The binder covers a mostly helical surface of the addiction module antidote protein, along with a loop near its N terminus. Aromatic and aliphatic side chains make up the middle of this site, with polar and basic residues in the loop and a run of acidic residues further along the chain.

Target sequence: MTNVKTSRFDVAEYLTDETLINAYLNEALSDGSPSDFIQALNDVARAKGMNELAEKTGIRRESLYKTLQSEKPRFDTMLKIIDGMGLQVTLTPKASHEPLAEA

Starting antibody Fv: VH: QVQLVQSGAEVKKPGASVKVSCKAFGYTFSFFALHWVRQAPGQGLEWVGWILMLKGTTNYAQKFQGRVTMTRDTSISTAYMELSRLRSDDTAVYYCARLPMPVSKRSIWGQGTMVTVSS VL: DIQMTQSPSSVSASVGDRVTIACRASESISNELNWYQQRPGKAPQLLIYAASNLQSGVPSRFSGSGSGTDFTLTINSLQPEDFATYYCQQDYSKNATFGGGTKLEIK

Structure prediction before any mutation:
Amino acid sequence: MTNVKTSRFDVAEYLTDETLINAYLNEALSDGSPSDFIQALNDVARAKGMNELAEKTGIRRESLYKTLQSEKPRFDTMLKIIDGMGLQVTLTPKASHEPLAEA
Amino acid sequence: QVQLVQSGAEVKKPGASVKVSCKAFGYTFSFFALHWVRQAPGQGLEWVGWILMLKGTTNYAQKFQGRVTMTRDTSISTAYMELSRLRSDDTAVYYCARLPMPVSKRSIWGQGTMVTVSS
Amino acid sequence: DIQMTQSPSSVSASVGDRVTIACRASESISNELNWYQQRPGKAPQLLIYAASNLQSGVPSRFSGSGSGTDFTLTINSLQPEDFATYYCQQDYSKNATFGGGTKLEIK
Repeated sequence: MTNVKTSRFDVAEYLTDETLINAYLNEALSDGSPSDFIQALNDVARAKGMNELAEKTGIRRESLYKTLQSEKPRFDTMLKIIDGMGLQVTLTPKASHEPLAEA
Repeated sequence: QVQLVQSGAEVKKPGASVKVSCKAFGYTFSFFALHWVRQAPGQGLEWVGWILMLKGTTNYAQKFQGRVTMTRDTSISTAYMELSRLRSDDTAVYYCARLPMPVSKRSIWGQGTMVTVSS
Repeated sequence: DIQMTQSPSSVSASVGDRVTIACRASESISNELNWYQQRPGKAPQLLIYAASNLQSGVPSRFSGSGSGTDFTLTINSLQPEDFATYYCQQDYSKNATFGGGTKLEIK
């Protein structure tokens, strides 16, 4: 019998732990492109709830979807979204070139 | 640099169990899913399952459900795969691997562990 | 599980040839398909992710295309180092699955 019940993998189902969320976002920042980070934020937004995020940021839900699917979203909008998630951006000086965490 | 280093080759009799280890170097092991993939001699790649390292959540291929157990010890950055009630057709090289995710394009494979099941 | 069917199972070709390898999924997987190269005695290495994106360091003679259920890997102007076994793999479902492989041999 080859009738397989397939469950689509959706990373948002697993982003219920703040430690996992932080690891996921940092992986996208360190190993991915800017668009990968935007996708990662979209996944986190879906996991936390788009309606709640819209209320916390004051951004209409339609605009949140558009921003998180954009190739080049406005940086000030991204900062508002991150803030509405209860996160903050911290910049750390690069000490030296190290092998990337995965070489 | 990132590496996955596996335990050495095993020779087992039918009915026994084997436990293969996979130690991660160069990143925190707790943040990534780890896959196990096997390859019988002269055959293709066969997915066994994955473990989500932070929570210990597992997902196994149906073929291995009930015979495979995947665990991890995040304090030593090591994952384990145990396969029980071994049969001769379980003879294979067993790989641990980090496979691509939507936001991570890396693929990192261990060197493989040969498990031979013979009477 | 989503079944991944590769064809052909083997190909004989000469240096300089263009080779196309097919992979078919038993149900739609959108563009969530990866291609790997495996040389004898070595672990697989990622060539292409998300159907068509080249992994860093992979020569531009490799390309991937397709979506839904039908995917292809194309190697333009085959080189001696390209003789290996190639696997497709879907990451659409929770149960990752691999194709049966295509062995590319020198003619």

All structures here are predictions, and every effect on binding is estimated from those models rather than measured. Binder residues carry the prefix VH or VL and are numbered sequentially along each chain, not by an antibody scheme. Residues without a prefix belong to the target.

In the starting design, VL lies along the target loop from T6 to F9. CDR-H1 and CDR-H2 meet Y14, L20 and A23, while CDR-H3 forms salt bridges with E27, D31 and D36. This design is the first running best.

## Variant 1: VL position 92

Replacing Y with E at position 92, in CDR-L3, is predicted to impair binding. The tyrosine rests against R8 and shares a main-chain hydrogen bond with F9. The variant cannot be placed reliably on the target, so its contacts are unknown. A glutamate near an arginine might seem attractive, but the ring's broad packing surface may matter more.

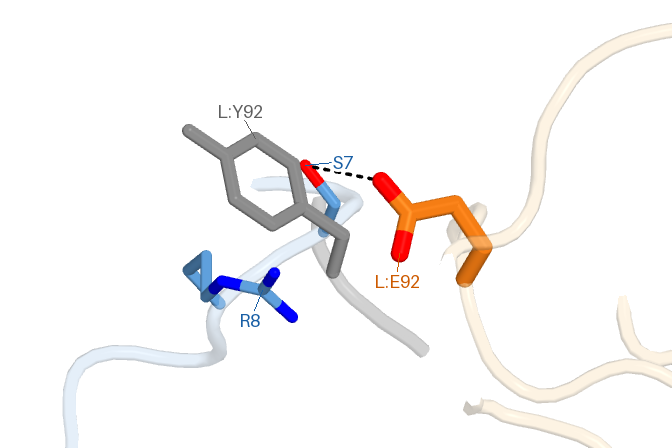
Y to E at VL position 92 is shown near S7 and R8, with the old side chain gray, the new one orange and target residues blue. The close-ups each come from a single predicted structure, whose polar contacts are dashed; the discussion ignores those that don't recur across predictions.

## Variant 2: VH position 106

The replacement R to H at position 106, in CDR-H3, leaves predicted binding about the same. Arginine lies against D31 and forms a salt bridge with it. Histidine keeps the packing and offers a hydrogen bond instead, which apparently serves about as well. The starting design remains the running best.

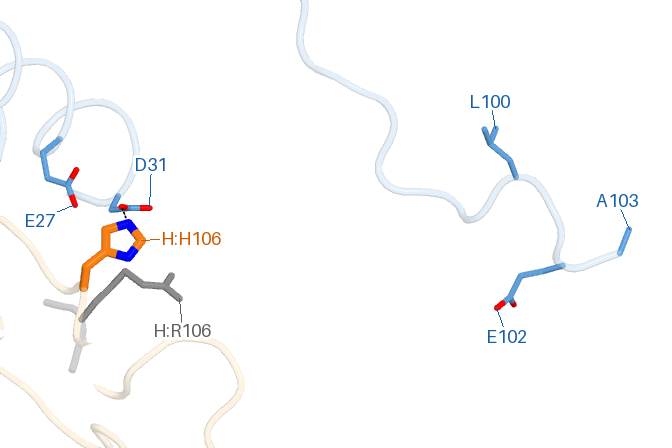
R to H at VH position 106 is shown with target residues including E27 and D31.

## Variant 3: VH position 29

Changing F to Y at position 29, in CDR-H1, is predicted to improve binding. Neither ring touches the target consistently, so direct contacts do not explain the gain. Elsewhere, VH F31 reaches V11 and VL E27 gains a hydrogen bond to the T6 backbone, while VL K94 lets go of S7. The added hydroxyl may subtly alter how the Fv sits. This variant becomes the running best.

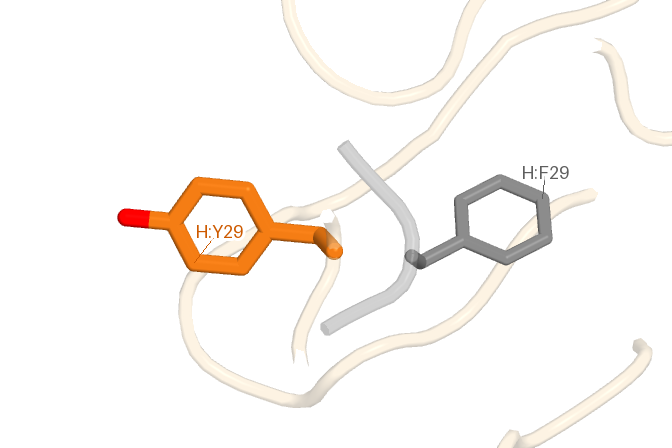
F to Y at VH position 29 is shown, with no target residue near enough to draw.

## Variant 4: VH position 31

With F to V at position 31, also in CDR-H1, predicted binding is impaired. Phenylalanine spans a hydrophobic patch formed by V11, L15, L20, A23 and Y24. Valine reaches only L20 and Y24, and VL E27 loses its hydrogen bonds to T6. The smaller side chain probably leaves too much of the patch uncovered.

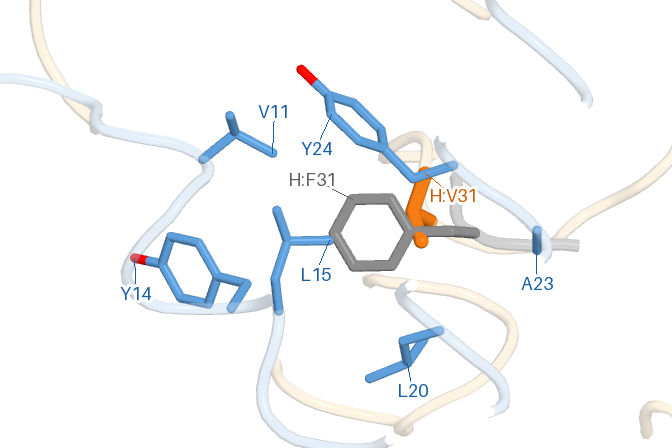
F to V at VH position 31 is shown among V11, Y14, L15, L20, A23 and Y24.

## Variant 5: VH position 101

Going from M to G at position 101, in CDR-H3, makes little difference to predicted binding. The methionine's contact with Y24 disappears, as does that of VH V103 with Q39, but VH P102 now meets V11. Either the methionine contributes little or the new packing offsets its loss. The replacement is not carried forward.

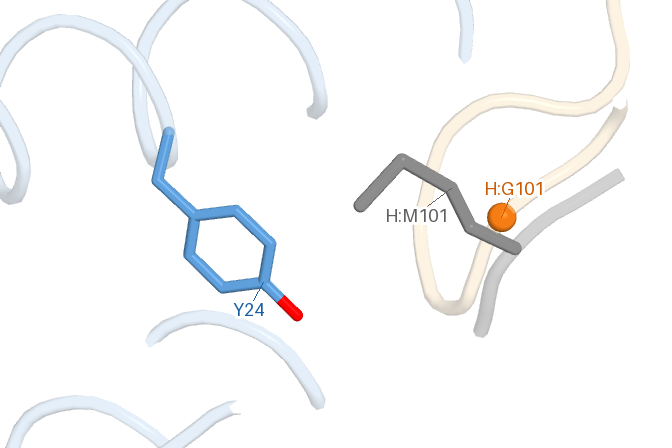
M to G at VH position 101 is shown beside Y24.

## Variant 6: VH position 31

F to L at position 31 is predicted to impair binding. Leucine keeps no steady hold on the patch that phenylalanine covers. The light chain's contacts also rearrange, with VL K94 returning to S7 and VL E27 losing its hydrogen bonds to T6. Together with the valine result, this suggests that hydrophobicity is not enough here without the reach and flat shape of a ring.

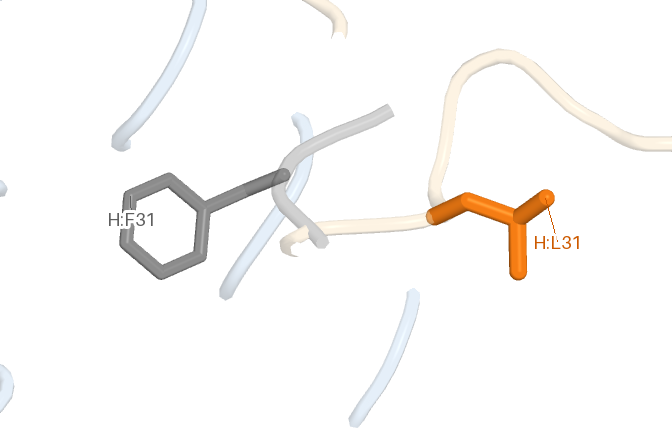
F to L at VH position 31 is shown with the old binder overlaid on the new pose and no target residue close enough to draw.

## Variant 7: VH position 52

Shortening L to V at position 52, in CDR-H2, impairs binding in the prediction. Leucine sits against the ring of Y14, whereas valine loses that contact and only grazes L20. Valine is a carbon smaller and branches closer to the backbone, so it probably cannot reach the tyrosine.

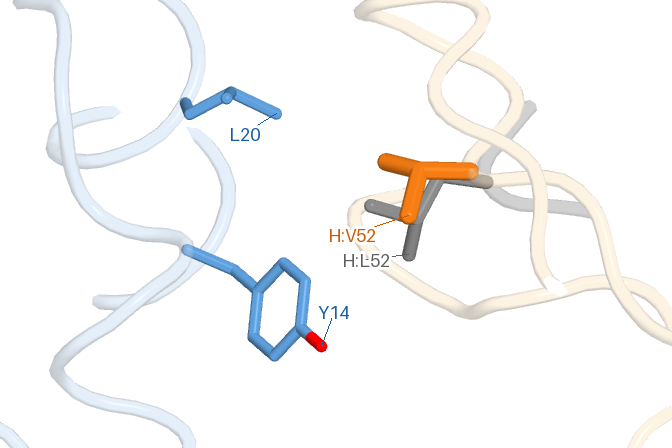
L to V at VH position 52 is shown with Y14 and L20.

## Variant 8: VH position 103

Predicted binding is essentially unchanged by V to K at position 103, in CDR-H3. Valine nestles among Y24, A28, D36, Q39 and A40. With lysine the binder shifts, leaving the new positive charge near the similarly charged R8, and VH F32 takes over V11 and L15 from VH F31. That repacking may compensate, although the contacts do not clearly explain the tolerance. The running best keeps valine.

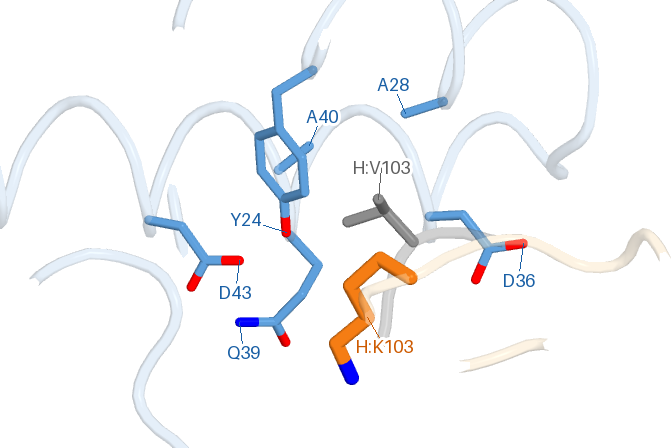
V to K at VH position 103 is shown with Y24, A28, D36, Q39, A40 and D43.

## Variant 9: VH position 54

Enlarging L to W at position 54, in CDR-H2, is expected to impair binding. Tryptophan retains leucine's contact with L20 and adds Y14. However, VH F31 loses A23, VH R106 no longer packs against D31, and VL E27 loses its bond to the T6 backbone. Despite some gains elsewhere, the bulky ring may push the binder out of a better fit.

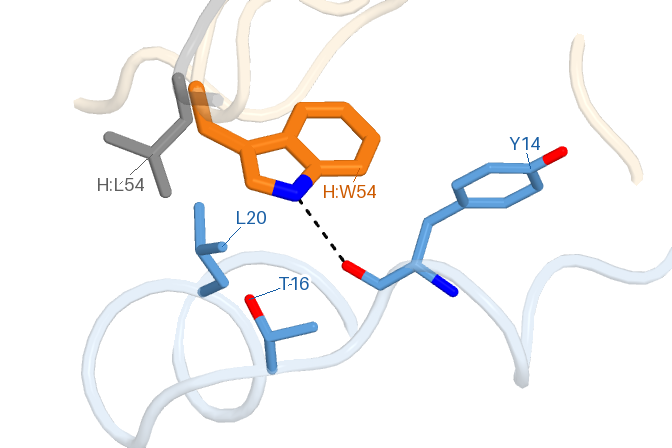
L to W at VH position 54 is shown near Y14, T16 and L20, with the old binder overlaid on the new pose.

## Variant 10: VH position 104

S to Y at position 104, in CDR-H3, is predicted to be roughly neutral. Serine forms a hydrogen bond with D31, while tyrosine merely brushes D31 and E27. That bond seems dispensable, perhaps because VH R106 also engages D31. Serine stays in the running best.

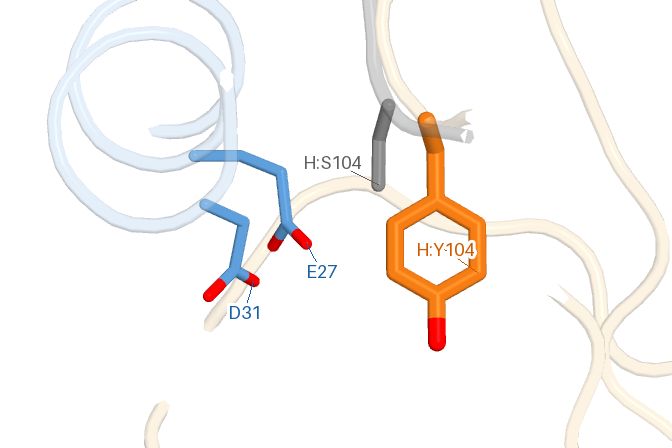
S to Y at VH position 104 is shown beside target E27 and D31.

## Variant 11: VH position 33

The replacement A to F at position 33, in CDR-H1, is predicted to improve binding greatly. Alanine makes no lasting contact, but phenylalanine packs against both F9 and Y14, and VH W50 now reaches F9 too. The ring probably fills an empty space and completes an aromatic cluster across the interface, burying nonpolar surface without costing existing contacts. This variant, which also carries VH Y29, becomes the running best.

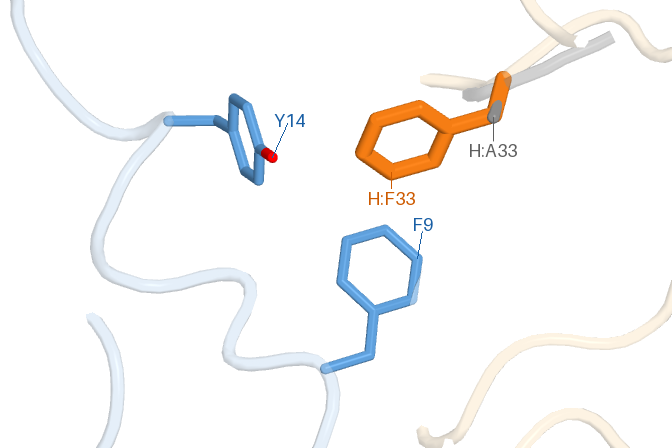
A to F at VH position 33 is shown with F9 and Y14.

## Variant 12: VH position 29

Exchanging Y for H at position 29 has no clear effect on predicted binding. In this background, both side chains just skim A23. The position appears to be peripheral and to accept either polar ring, and tyrosine is retained.

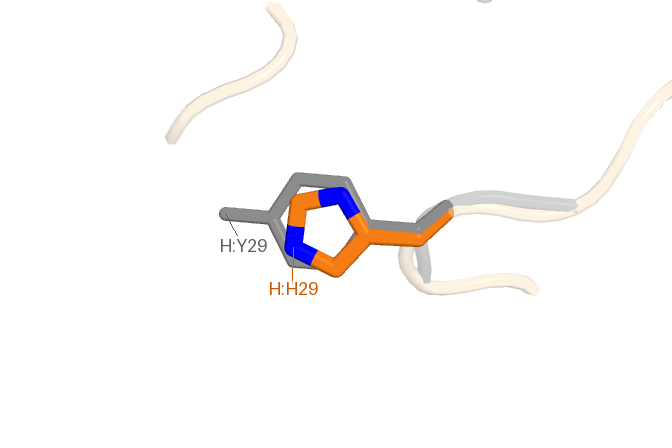
Y to H at VH position 29 is shown, with no target residue within drawing distance.

## Variant 13: VL position 93

After S to L at position 93, in CDR-L3, predicted binding holds level. Serine lightly touches T6, S7 and F9, whereas leucine settles against T6. VL K94 gains hydrogen bonds to S7, but VL I2 loses T6 and VH W50 loses F9. The gains and losses seem to cancel, and the replacement is not kept.

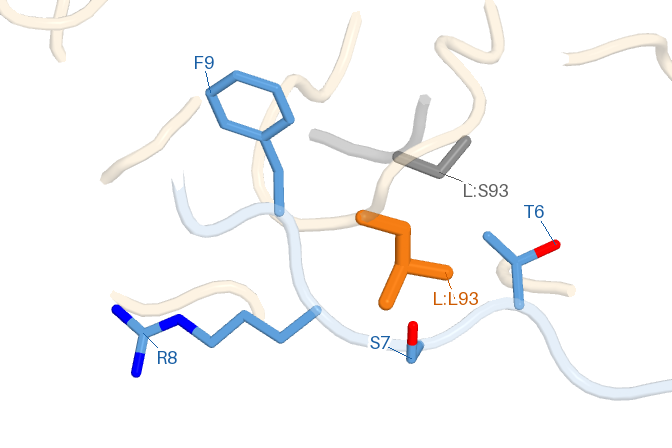
S to L at VL position 93 is shown along T6, S7, R8 and F9.

## Variant 14: VH position 31

Changing F to D at position 31 is predicted to impair binding. Of the hydrophobic patch, aspartate contacts only A23. Neighbouring VH F32 picks up A23, Y24 and E27, evidently without making up the loss. Like valine and leucine, aspartate lacks the ring's coverage, and placing a charge against nonpolar surface probably adds a cost.

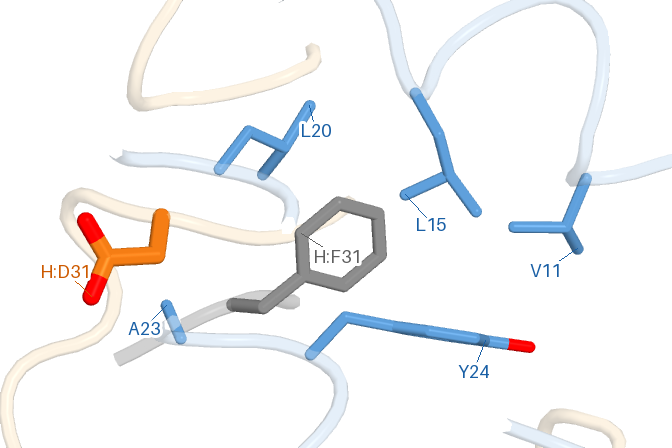
F to D at VH position 31 is shown among V11, L15, L20, A23 and Y24.

## Variant 15: VH position 55

K to N at position 55, in CDR-H2, neither improves nor impairs predicted binding appreciably. Both residues lean on L20, which suggests that the lysine's charge matters little. Nearby, VH T57 replaces VH L52 against Y14. The running best is unchanged.

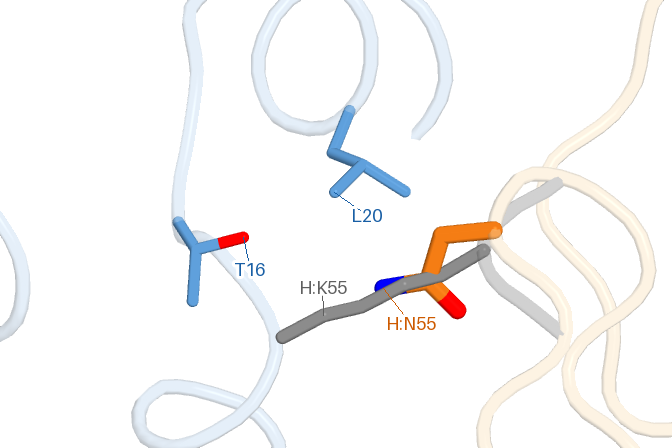
K to N at VH position 55 is shown with T16 and L20.

## The best design and what the target favors

The overall best is variant 11, which combines F to Y at VH position 29 with A to F at VH position 33. It is predicted to bind far better than the starting design.

Final sequence: VH: QVQLVQSGAEVKKPGASVKVSCKAFGYTYSFFFLHWVRQAPGQGLEWVGWILMLKGTTNYAQKFQGRVTMTRDTSISTAYMELSRLRSDDTAVYYCARLPMPVSKRSIWGQGTMVTVSS VL: DIQMTQSPSSVSASVGDRVTIACRASESISNELNWYQQRPGKAPQLLIYAASNLQSGVPSRFSGSGSGTDFTLTINSLQPEDFATYYCQQDYSKNATFGGGTKLEIK

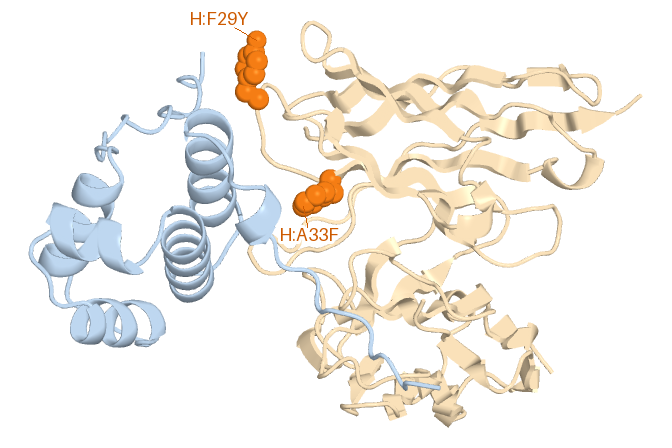
The whole final complex is shown with the target pale blue, the binder pale orange and the side chains that differ from the start as orange spheres.

The predictions favor well-fitted aromatic packing on the target's hydrophobic centre: phenylalanine at VH 31 over V11, L15, L20, A23 and Y24, and phenylalanine at VH 33 joining VH W50 against F9 and Y14. Leucine is preferred to valine at VH 52 and to tryptophan at VH 54. A polar ring suits VH 29, apparently through an indirect effect.

At the target's loop, the models favor tyrosine at VL 92 against R8, which also forms a salt bridge with VL E32. On the acidic side, VH R98 pairs with E27 and VH R106 with D31, although histidine does about as well at VH 106, and VL E32 and VH R98 are untested. VH 55, 101, 103 and 104 and VL 93 each tolerate the replacement tried, without a predicted gain.

The changes to avoid, on these predictions, are smaller or charged side chains at VH 31, shorter reach at VH 52, excess bulk at VH 54 and glutamate at VL 92.